# Editing a nanobody against an archaeal VOC family protein

The target is a VOC family protein from a Candidatus Bathyarchaeota archaeon, or possibly one domain of it. The site combines nonpolar and charged side chains on strands with largely polar neighbouring loops.

Target sequence: MMKGIEGMITFTYYYDIEKAAEFYRETLEFEEVLSKDWVKIYKLGQDSHIGLVDAKMGHLKPASEKPVMLSVYVEDVYAVHKMLDEKGVKTNHPPQSSGDLDMKGFLLEDTEGYVIEFLTFYTKPYGE

Starting nanobody binder: EVQLVESGGGLVQAGGSLRLSCVASGITVLSSQLAWYRQPPGNERDWVATIFRTRIYYADSVKGRFTVSRDNAKNTLYLQMNSLEPEDTATYYCWDYGNKIWGQGTLVTVSS

Predicted complex (target, then binder):
């Protein structure tokens, strides 16, 4: 087993990083822990982060197809859905179960088409 | 231009089955967040199911009876509806979340 892992940062790339940062900071109310012109980093729980990167910096161009889903597990997905609904954020559906996991969740898209899933596990598949 | 075209609606007896199709152009069904909605006569559109990649969500009222699937070669989204009930009578629509585009709808009538 690899030892010494302290967390993870997922980087996503944007043509308009400031519009994306506004969504993550203001709409999702994620904690911004670093903000520079080319990168914004948000803390998710204790050891996870998402970093938004200005697409100009790495010569990478964001693809129209995003082959990722950002799954954010939370203590109360109904409270999260209510907060977003009150802010006028469009989701396709209220929290619902999916597959054979004991969970409720819903999907939305960020400012440039990255799909975000919020969910609560009622029986955690990863232990604890 | 994104277009969604539903088909497969019709009259069916309670307990019966139908398969609806939504043929897409201008998007790739495999990589898009798509949904089925339905509008019962005189009512608002109700969410039925959402699919993105391998994640599928169903409304409680249809879970276990309806199944969403895709045919990537035909760029088509399907809704297999089994054990139909009169309460399932509605116009069924497919929806593309990313482009905010509806199809024209297909009418399903379930007789008792």
């Amino acid at each position: 087993m690899m030892k010494g892992i302290e967390g993870m940062i997922t980087f996503t790339y944007y043509y308009d990083i400031e519009k994306a940062a506004e969504f993550y900071r203001e709409t999702l109310e994620f904690e911004e822990v670093l903000s520079k012109d080319w990168v914004k980093i948000y803390k998710l729980g204790q050891d996870s982060h998402i970093g938004l990167v200005d697409a100009k910096m790495g010569h990478l161009k964001p693809a129209s197809e995003k082959p990722v889903m950002l799954s954010v597990y939370v203590e109360d997905v109904y409270a999260v859905h209510k907060m977003l609904d009150e802010k006028g954020v469009k989701t396709n559906h209220p929290p619902q179960s999916s597959g054979d996991l004991d969970m409720k969740g819903f999907l939305l898209e960020d400012t440039e088409g990255y799909v975000i899933e919020f969910l609560t596990f009622y029986t955690k598949p990863y232990g604890e | 231009e994104v277009q969604l075209v539903e088909s497969g609606g019709g009259l069916v007896q309670a307990g019966g089955s139908l398969r609806l199709s939504c043929v897409a152009s201008g998007i790739t069904v495999l990589s898009s967040q798509l949904a089925w909605y339905r509008q019962p006569p005189g009512n608002e559109r109700d969410w039925v199911a959402t699919i993105f990649r391998t994640r599928i969500y169903y409304a409680d009222s249809v879970k276990g009876r309806f199944t969403v699937s895709r045919d990537n070669a035909k760029n088509t989204l399907y809704l297999q509806m089994n054990s139909l009930e009169p309460e399932d009578t509605a116009t069924y629509y497919c929806w593309d979340y990313g482009n905010k585009i509806w199809g024209q709808g297909t009418l399903v009538t379930v007789s008792s």

Numbering is sequential along each chain, rather than following an antibody scheme. All structures are models, and every effect on binding is predicted from them, not measured. Each mutant is compared with the current lead, the best design so far.

## R55K and Y57W

In the binder's CDR2, R55 rests on target M69 and forms a salt bridge with E117. Binder Y57 lies along target H93, Q96–S98, M103, G105 and L107, hydrogen bonding to E117. What do R55K and Y57W do?

Prediction: Affinity decreases sharply, and no reliable pose emerges. Charge and aromaticity are preserved, so the exact geometry around target E117 may matter.

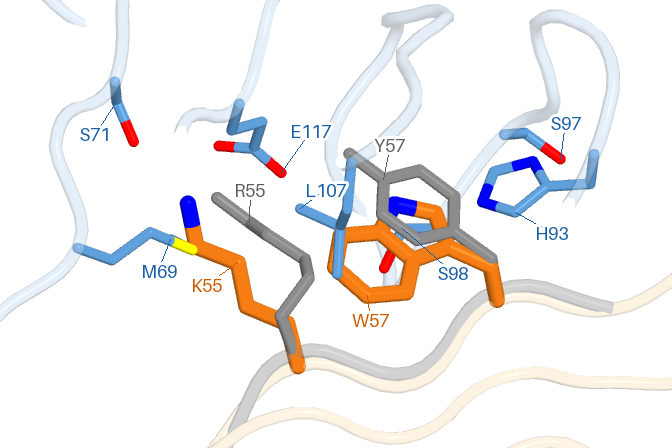
Y57W and R55K overlaid on the earlier pose near target H93, L107 and E117, with old side chains gray, new ones orange and target residues blue. Each close-up shows one of several predicted models, with close polar atoms joined by dashes; the description keeps to bonds found in a majority of the models.

## Q33E and F52G

Binder Q33, in CDR1, hydrogen bonds to target N92 and E109 and touches L107. Binder F52, in CDR2, covers target M69 and V115. How do Q33E and F52G fare?

Prediction: Binding weakens greatly, leaving the pose uncertain. Glutamate may repel target E109, while glycine would uncover a hydrophobic patch.

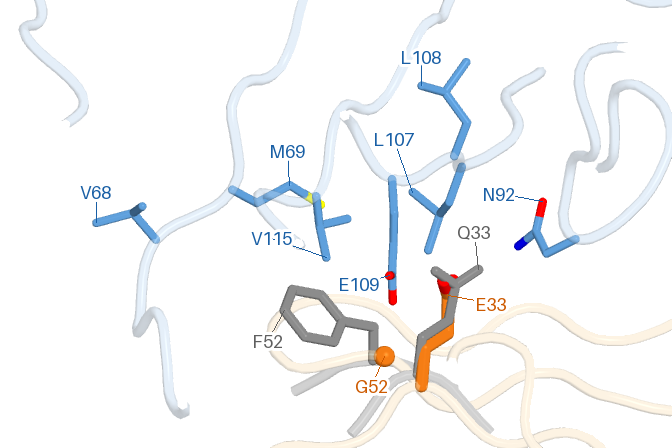
Q33E and F52G with target M69, N92, E109 and V115.

## Q33G and I56T

Binder Q33 links target N92 and E109, and the backbone of CDR2's I56 hydrogen bonds to target S98. What follows from Q33G and I56T?

Prediction: Affinity falls steeply, without a dependable pose. Threonine could keep a backbone bond, so losing the glutamine side chain is the likelier cause.

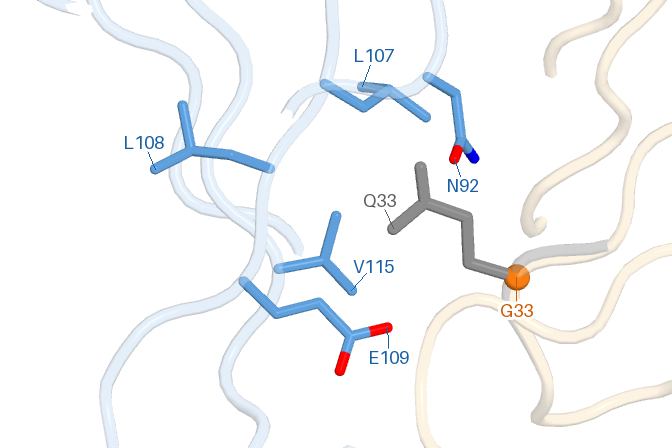
Q33G overlaid on the earlier pose near target N92, L107 and E109.

## Q33P and I56T

The same binder residues, facing target N92, E109 and S98, now receive Q33P and I56T. How does this pair compare with the current lead?

Prediction: Binding is much weaker, and placement is unclear. Proline cannot supply glutamine's hydrogen bonds, although I56T, shared with the previous mutant, could also be responsible.

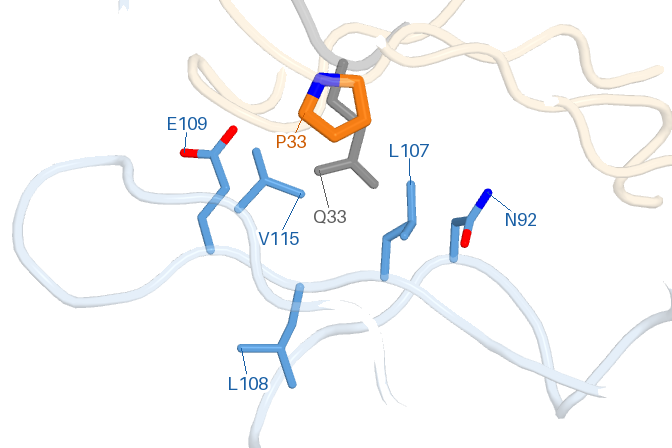
Q33P with target N92, L107 and E109.

## F52L and W95F

Binder F52 sits against target M69 and V115, while W95 in CDR3 hydrogen bonds to target N92. What is the effect of F52L and W95F?

Prediction: Affinity decreases, and the pose is unresolved. Leucine may cover the patch less well than a ring, and phenylalanine lacks tryptophan's hydrogen-bond donor.

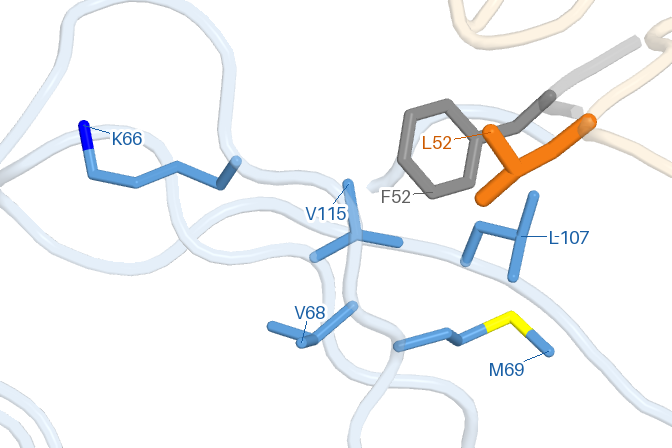
F52L with target M69, L107 and V115.

## S31R, F52W, Y57R and Y97Q

Binder S31 in CDR1 grazes target E65, F52 covers M69 and V115, and Y57 reaches E117. In CDR3, binder Y97 hydrogen bonds to the target's K90 backbone and lies against N92, L108 and E109. What happens with S31R, F52W, Y57R and Y97Q?

Prediction: Affinity drops heavily, with no trustworthy pose. Replacing these well-packed aromatics together probably spoils the fit, but no single edit can be blamed.

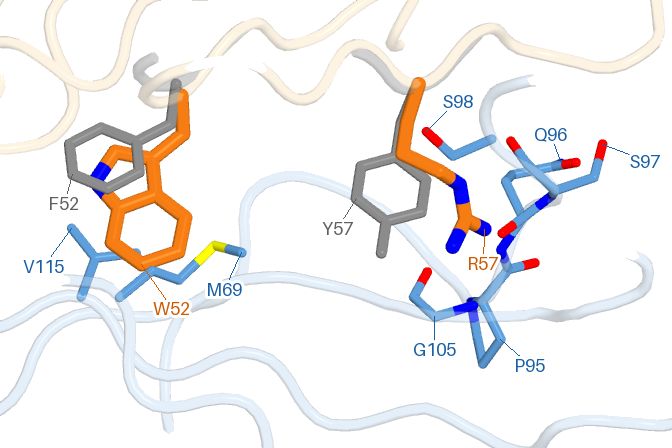
Y57R and F52W overlaid on the earlier pose near target M69, Q96, S97 and V115.

## L30S, Y57F, Y97L and N99S

Binder L30 (CDR1) and N99 (CDR3) make no lasting target contact, whereas Y57 and Y97 bond to target E117 and the K90 backbone, respectively. Where do L30S, Y57F, Y97L and N99S leave binding?

Prediction: Binding weakens, and the model cannot settle on a pose. The replacements at 57 and 97 remain hydrophobic, which suggests that the missing hydroxyls matter.

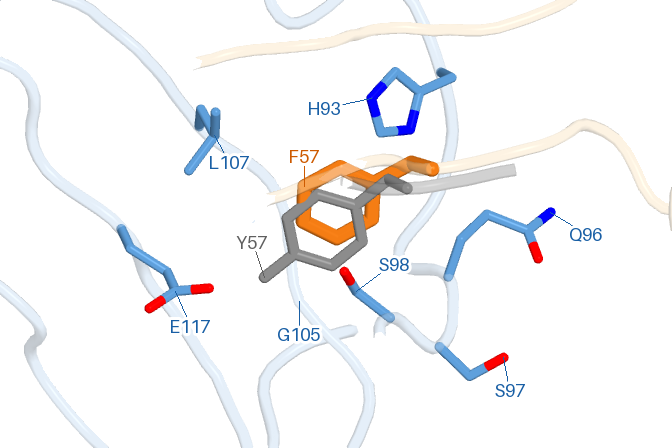
Y57F with target H93, L107 and E117.

## Q33M and G98R

Binder Q33 bonds to target N92 and E109, while G98 in CDR3 only brushes E109. What do Q33M and G98R bring?

Prediction: Affinity increases, and this mutant becomes the current lead. Binder M33 trades hydrogen bonds for packing against target L107, L108 and V115. Binder R98 forms a salt bridge with target E109 and hydrogen bonds to the S64 and G113 backbones. These gains plausibly outweigh the lost bonds and a lost contact between binder T50 and target H93, though neither edit is tested alone.

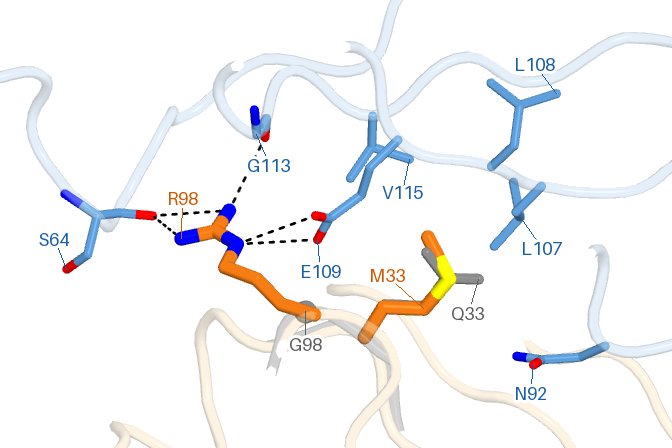
Q33M and G98R with target S64, L107, E109, G113 and V115.

## S31A and F52Y

In the current lead, binder S31 rests against target E65, and F52 against M69 and V115. How do S31A and F52Y affect affinity?

Prediction: Binding strengthens, and both edits carry forward. Binder A31 still touches target E65. Binder Y52 keeps the ring's packing and adds hydrogen bonds to the target's K66 and V68 backbones, while framework Y37 gains one to target N92. The added hydroxyl is the likeliest contributor, since it can satisfy backbone groups beside the hydrophobic patch.

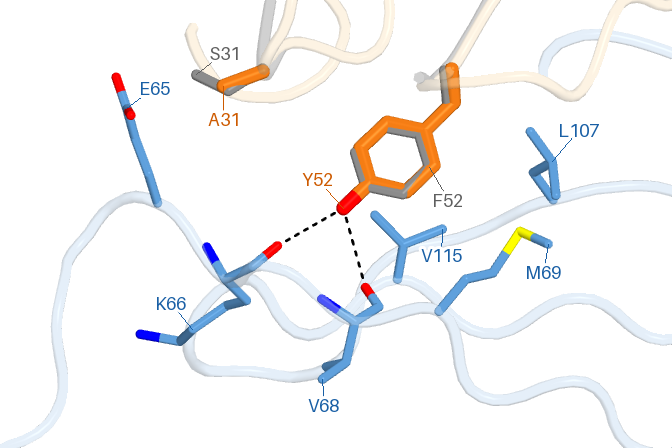
F52Y and S31A with target E65, K66, V68 and M69.

## M33R, Y52S, R55H and W95N

Binder M33 packs against target L107, L108 and V115, and Y52 bonds to the K66 and V68 backbones. Binder R55 pairs with target E117, and W95 now skims N92. What comes of M33R, Y52S, R55H and W95N?

Prediction: A large decrease in affinity comes with an undetermined pose. Arginine may suit the nonpolar surface poorly, serine lacks tyrosine's reach, and mostly neutral histidine is a poor salt-bridge partner.

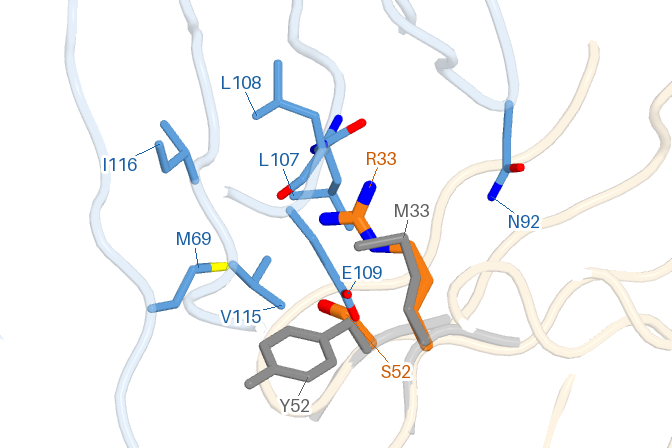
M33R and Y52S overlaid on the earlier pose near target M69, L107 and V115.

## Y52M and Y97F

Binder Y52 and Y97 each combine packing with hydrogen bonding to target backbone, at K66 and V68 and at K90, respectively. What do Y52M and Y97F change?

Prediction: Binding weakens severely, and no convincing pose is found. Neither replacement has a hydroxyl, so hydrophobic contact alone seems insufficient.

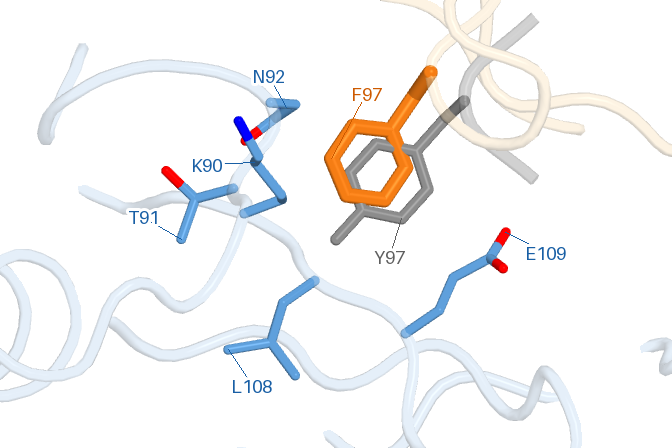
Y97F with target K90, N92, L108 and E109.

## Y58N and W95L

Binder Y58, in CDR2, sits at the fringe of target Q96 and S97, and W95 at the fringe of N92. How do Y58N and W95L fare?

Prediction: Affinity decreases. Binder N58 remains marginal, and L95 makes no consistent contact. Binder M33 loses its packing on target L108, and Y37 loses a hydrogen bond to target N92, suggesting an indirect effect on neighbouring residues.

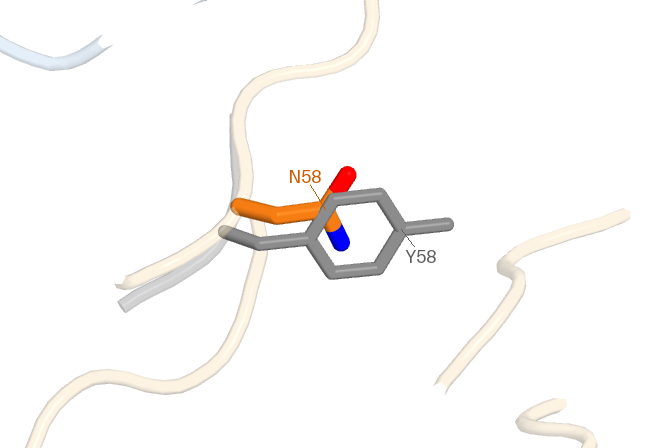
Y58N, with no target residue close enough to be drawn.

## M33Q, R53S, Y58K and W95S

Binder M33 lies on target L107, L108 and V115, and R53 in CDR2 bonds to the K66 backbone. Binder Y58 and W95 make only glancing contacts. What results from M33Q, R53S, Y58K and W95S?

Prediction: Affinity increases, and all four edits enter the current lead. Binder Q33 regains its bonds to target N92 and E109, S53 loses contact, and K58 and S95 stay peripheral. Binder R98 shifts its packing from target E109 to G113, keeping the salt bridge. Restored polar bonding may help, as may removing a positive charge near target K66, but the contributions cannot be separated.

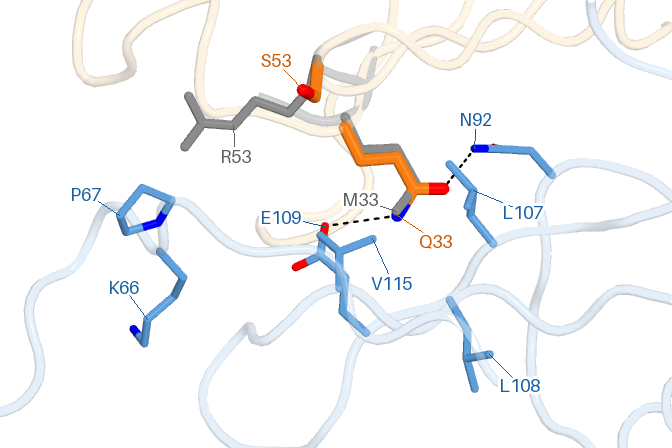
M33Q and R53S with target K66, N92, L107 and E109.

## T28I, Y52F, R55L and Y97S

Binder T28 in CDR1 hydrogen bonds to target E65, and R55 pairs with E117. Binder Y52 and Y97 bond to the target backbone at K66, V68 and K90. What do T28I, Y52F, R55L and Y97S do?

Prediction: Binding is far weaker, with no credible pose. The first three edits remove polar groups and the fourth removes a ring, probably loosening several anchors together.

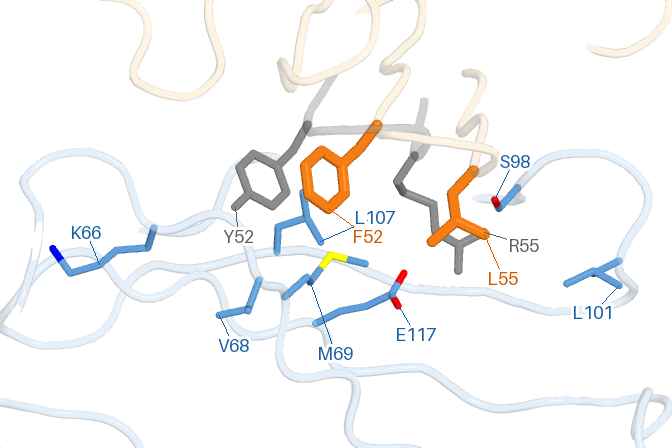
Y52F and R55L with target K66, V68, M69 and E117.

## A35F and Y52T

Binder A35 in CDR1 lightly touches target N92, while Y52 spans M69 and V115 to reach the K66 and V68 backbones. What is expected of A35F and Y52T?

Prediction: Affinity decreases greatly, and the pose is in doubt. Threonine is probably too short to replace tyrosine, and phenylalanine may crowd target N92.

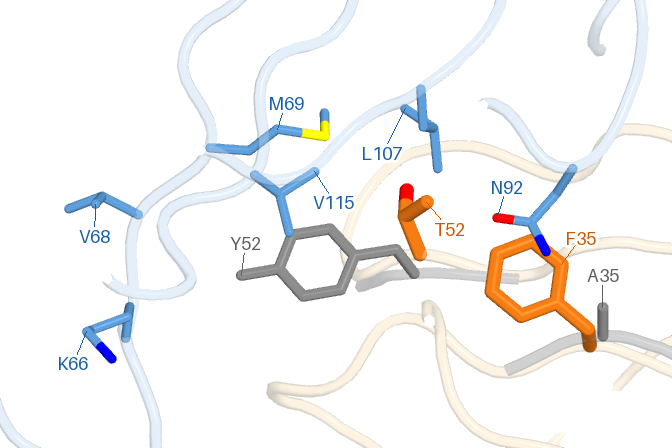
Y52T and A35F with target K66, V68, M69 and N92.

## Y52F, Y57F, K58Y and R98G

Binder Y52 bonds to the target's K66 and V68 backbones, and Y57 to E117. Binder K58 grazes target Q96 and S97, and R98 engages S64, E109 and G113. How do Y52F, Y57F, K58Y and R98G compare?

Prediction: Binding weakens. The phenylalanines keep most of the packing but lose the hydroxyl bonds, Y58 stays marginal, and G98 merely brushes target K90. Binder Q33 and Y37 also lose their bonds to target N92. New bonds from binder D60 and K63 to target Q96, and from Y97's backbone to N92, apparently cannot compensate.

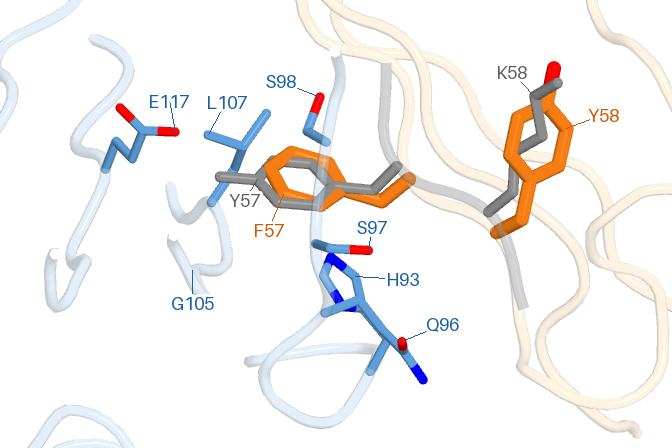
Y57F and K58Y with target H93, Q96, S97 and E117.

## A31S, Q33P, Y52F and R98G

Binder A31 touches target E65, and Q33 bonds to N92 and E109. Binder Y52 reaches the target's K66 and V68 backbones, and R98 pairs with E109. What follows from A31S, Q33P, Y52F and R98G?

Prediction: Affinity falls substantially. Binder S31 still touches target E65, P33 packs on L107, E109 and V115, and F52 still covers M69 and V115. However, the polar bonds from positions 33, 52 and 98 disappear, which probably outweighs a new bond from binder Y97 to the target's E109 backbone.

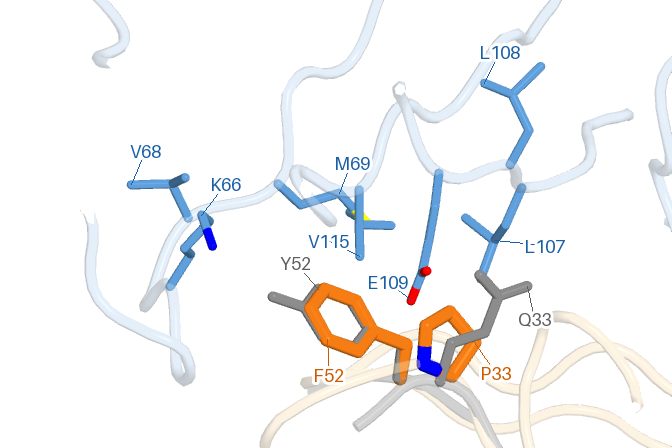
Y52F and Q33P with target M69, L107, E109 and V115.

## R55L, I56Y, Y97E and R98I

Binder R55 and R98 form salt bridges with target E117 and E109, I56's backbone bonds to S98, and Y97 lies against K90, L108 and E109. What happens with R55L, I56Y, Y97E and R98I?

Prediction: Binding weakens markedly, and no pose is well supported. Removing the arginines and placing a negative charge beside target E109 likely undoes the charge complementarity.

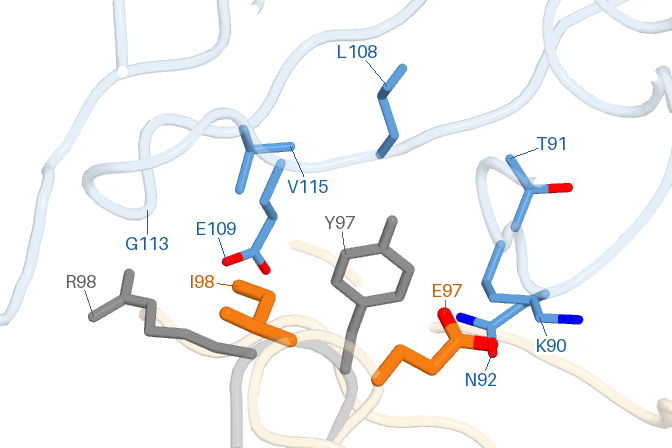
Y97E and R98I overlaid on the earlier pose near target K90, E109 and G113.

## What the target wants from a binder

The best design overall comes from the M33Q, R53S, Y58K and W95S mutant. It differs from the start by S31A, F52Y, R53S, Y58K, W95S and G98R, with much higher predicted affinity and a confidently modelled interface.

Final sequence: EVQLVESGGGLVQAGGSLRLSCVASGITVLASQLAWYRQPPGNERDWVATIYSTRIYKADSVKGRFTVSRDNAKNTLYLQMNSLEPEDTATYYCSDYRNKIWGQGTLVTVSS

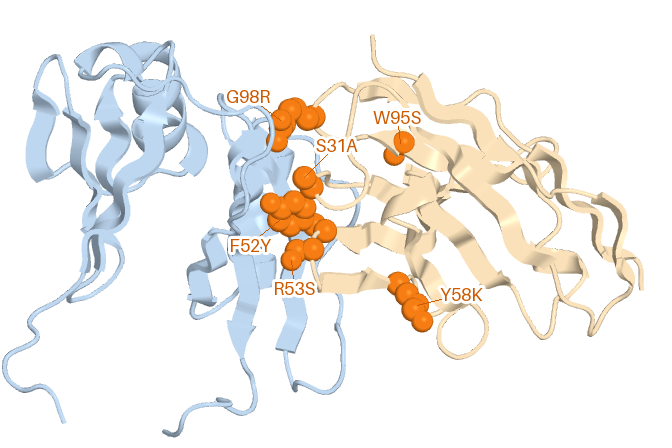
The whole final complex, with the target pale blue, the binder pale orange and side chains that differ from the start as orange spheres.

The predictions favor tyrosine at binder positions 52, 57 and 97, where rings pack while hydroxyls reach the target's K66 and V68 backbones, E117 and the K90 backbone, respectively. They favor arginine at 55 and 98, opposite target E117 and E109. At 33, glutamine bridges target N92 and E109, although methionine also appears in an improved mutant. Binder T28, Y37, W47, K63 and the I56 backbone provide supporting contacts, while positions 53, 58 and 95 seem more adaptable.

Because the edits come in groups, these preferences are inferences. They argue against shrinking the tyrosines or removing their hydroxyls, stripping away the arginines, putting glycine or proline at 33, and placing acidic side chains near target E109.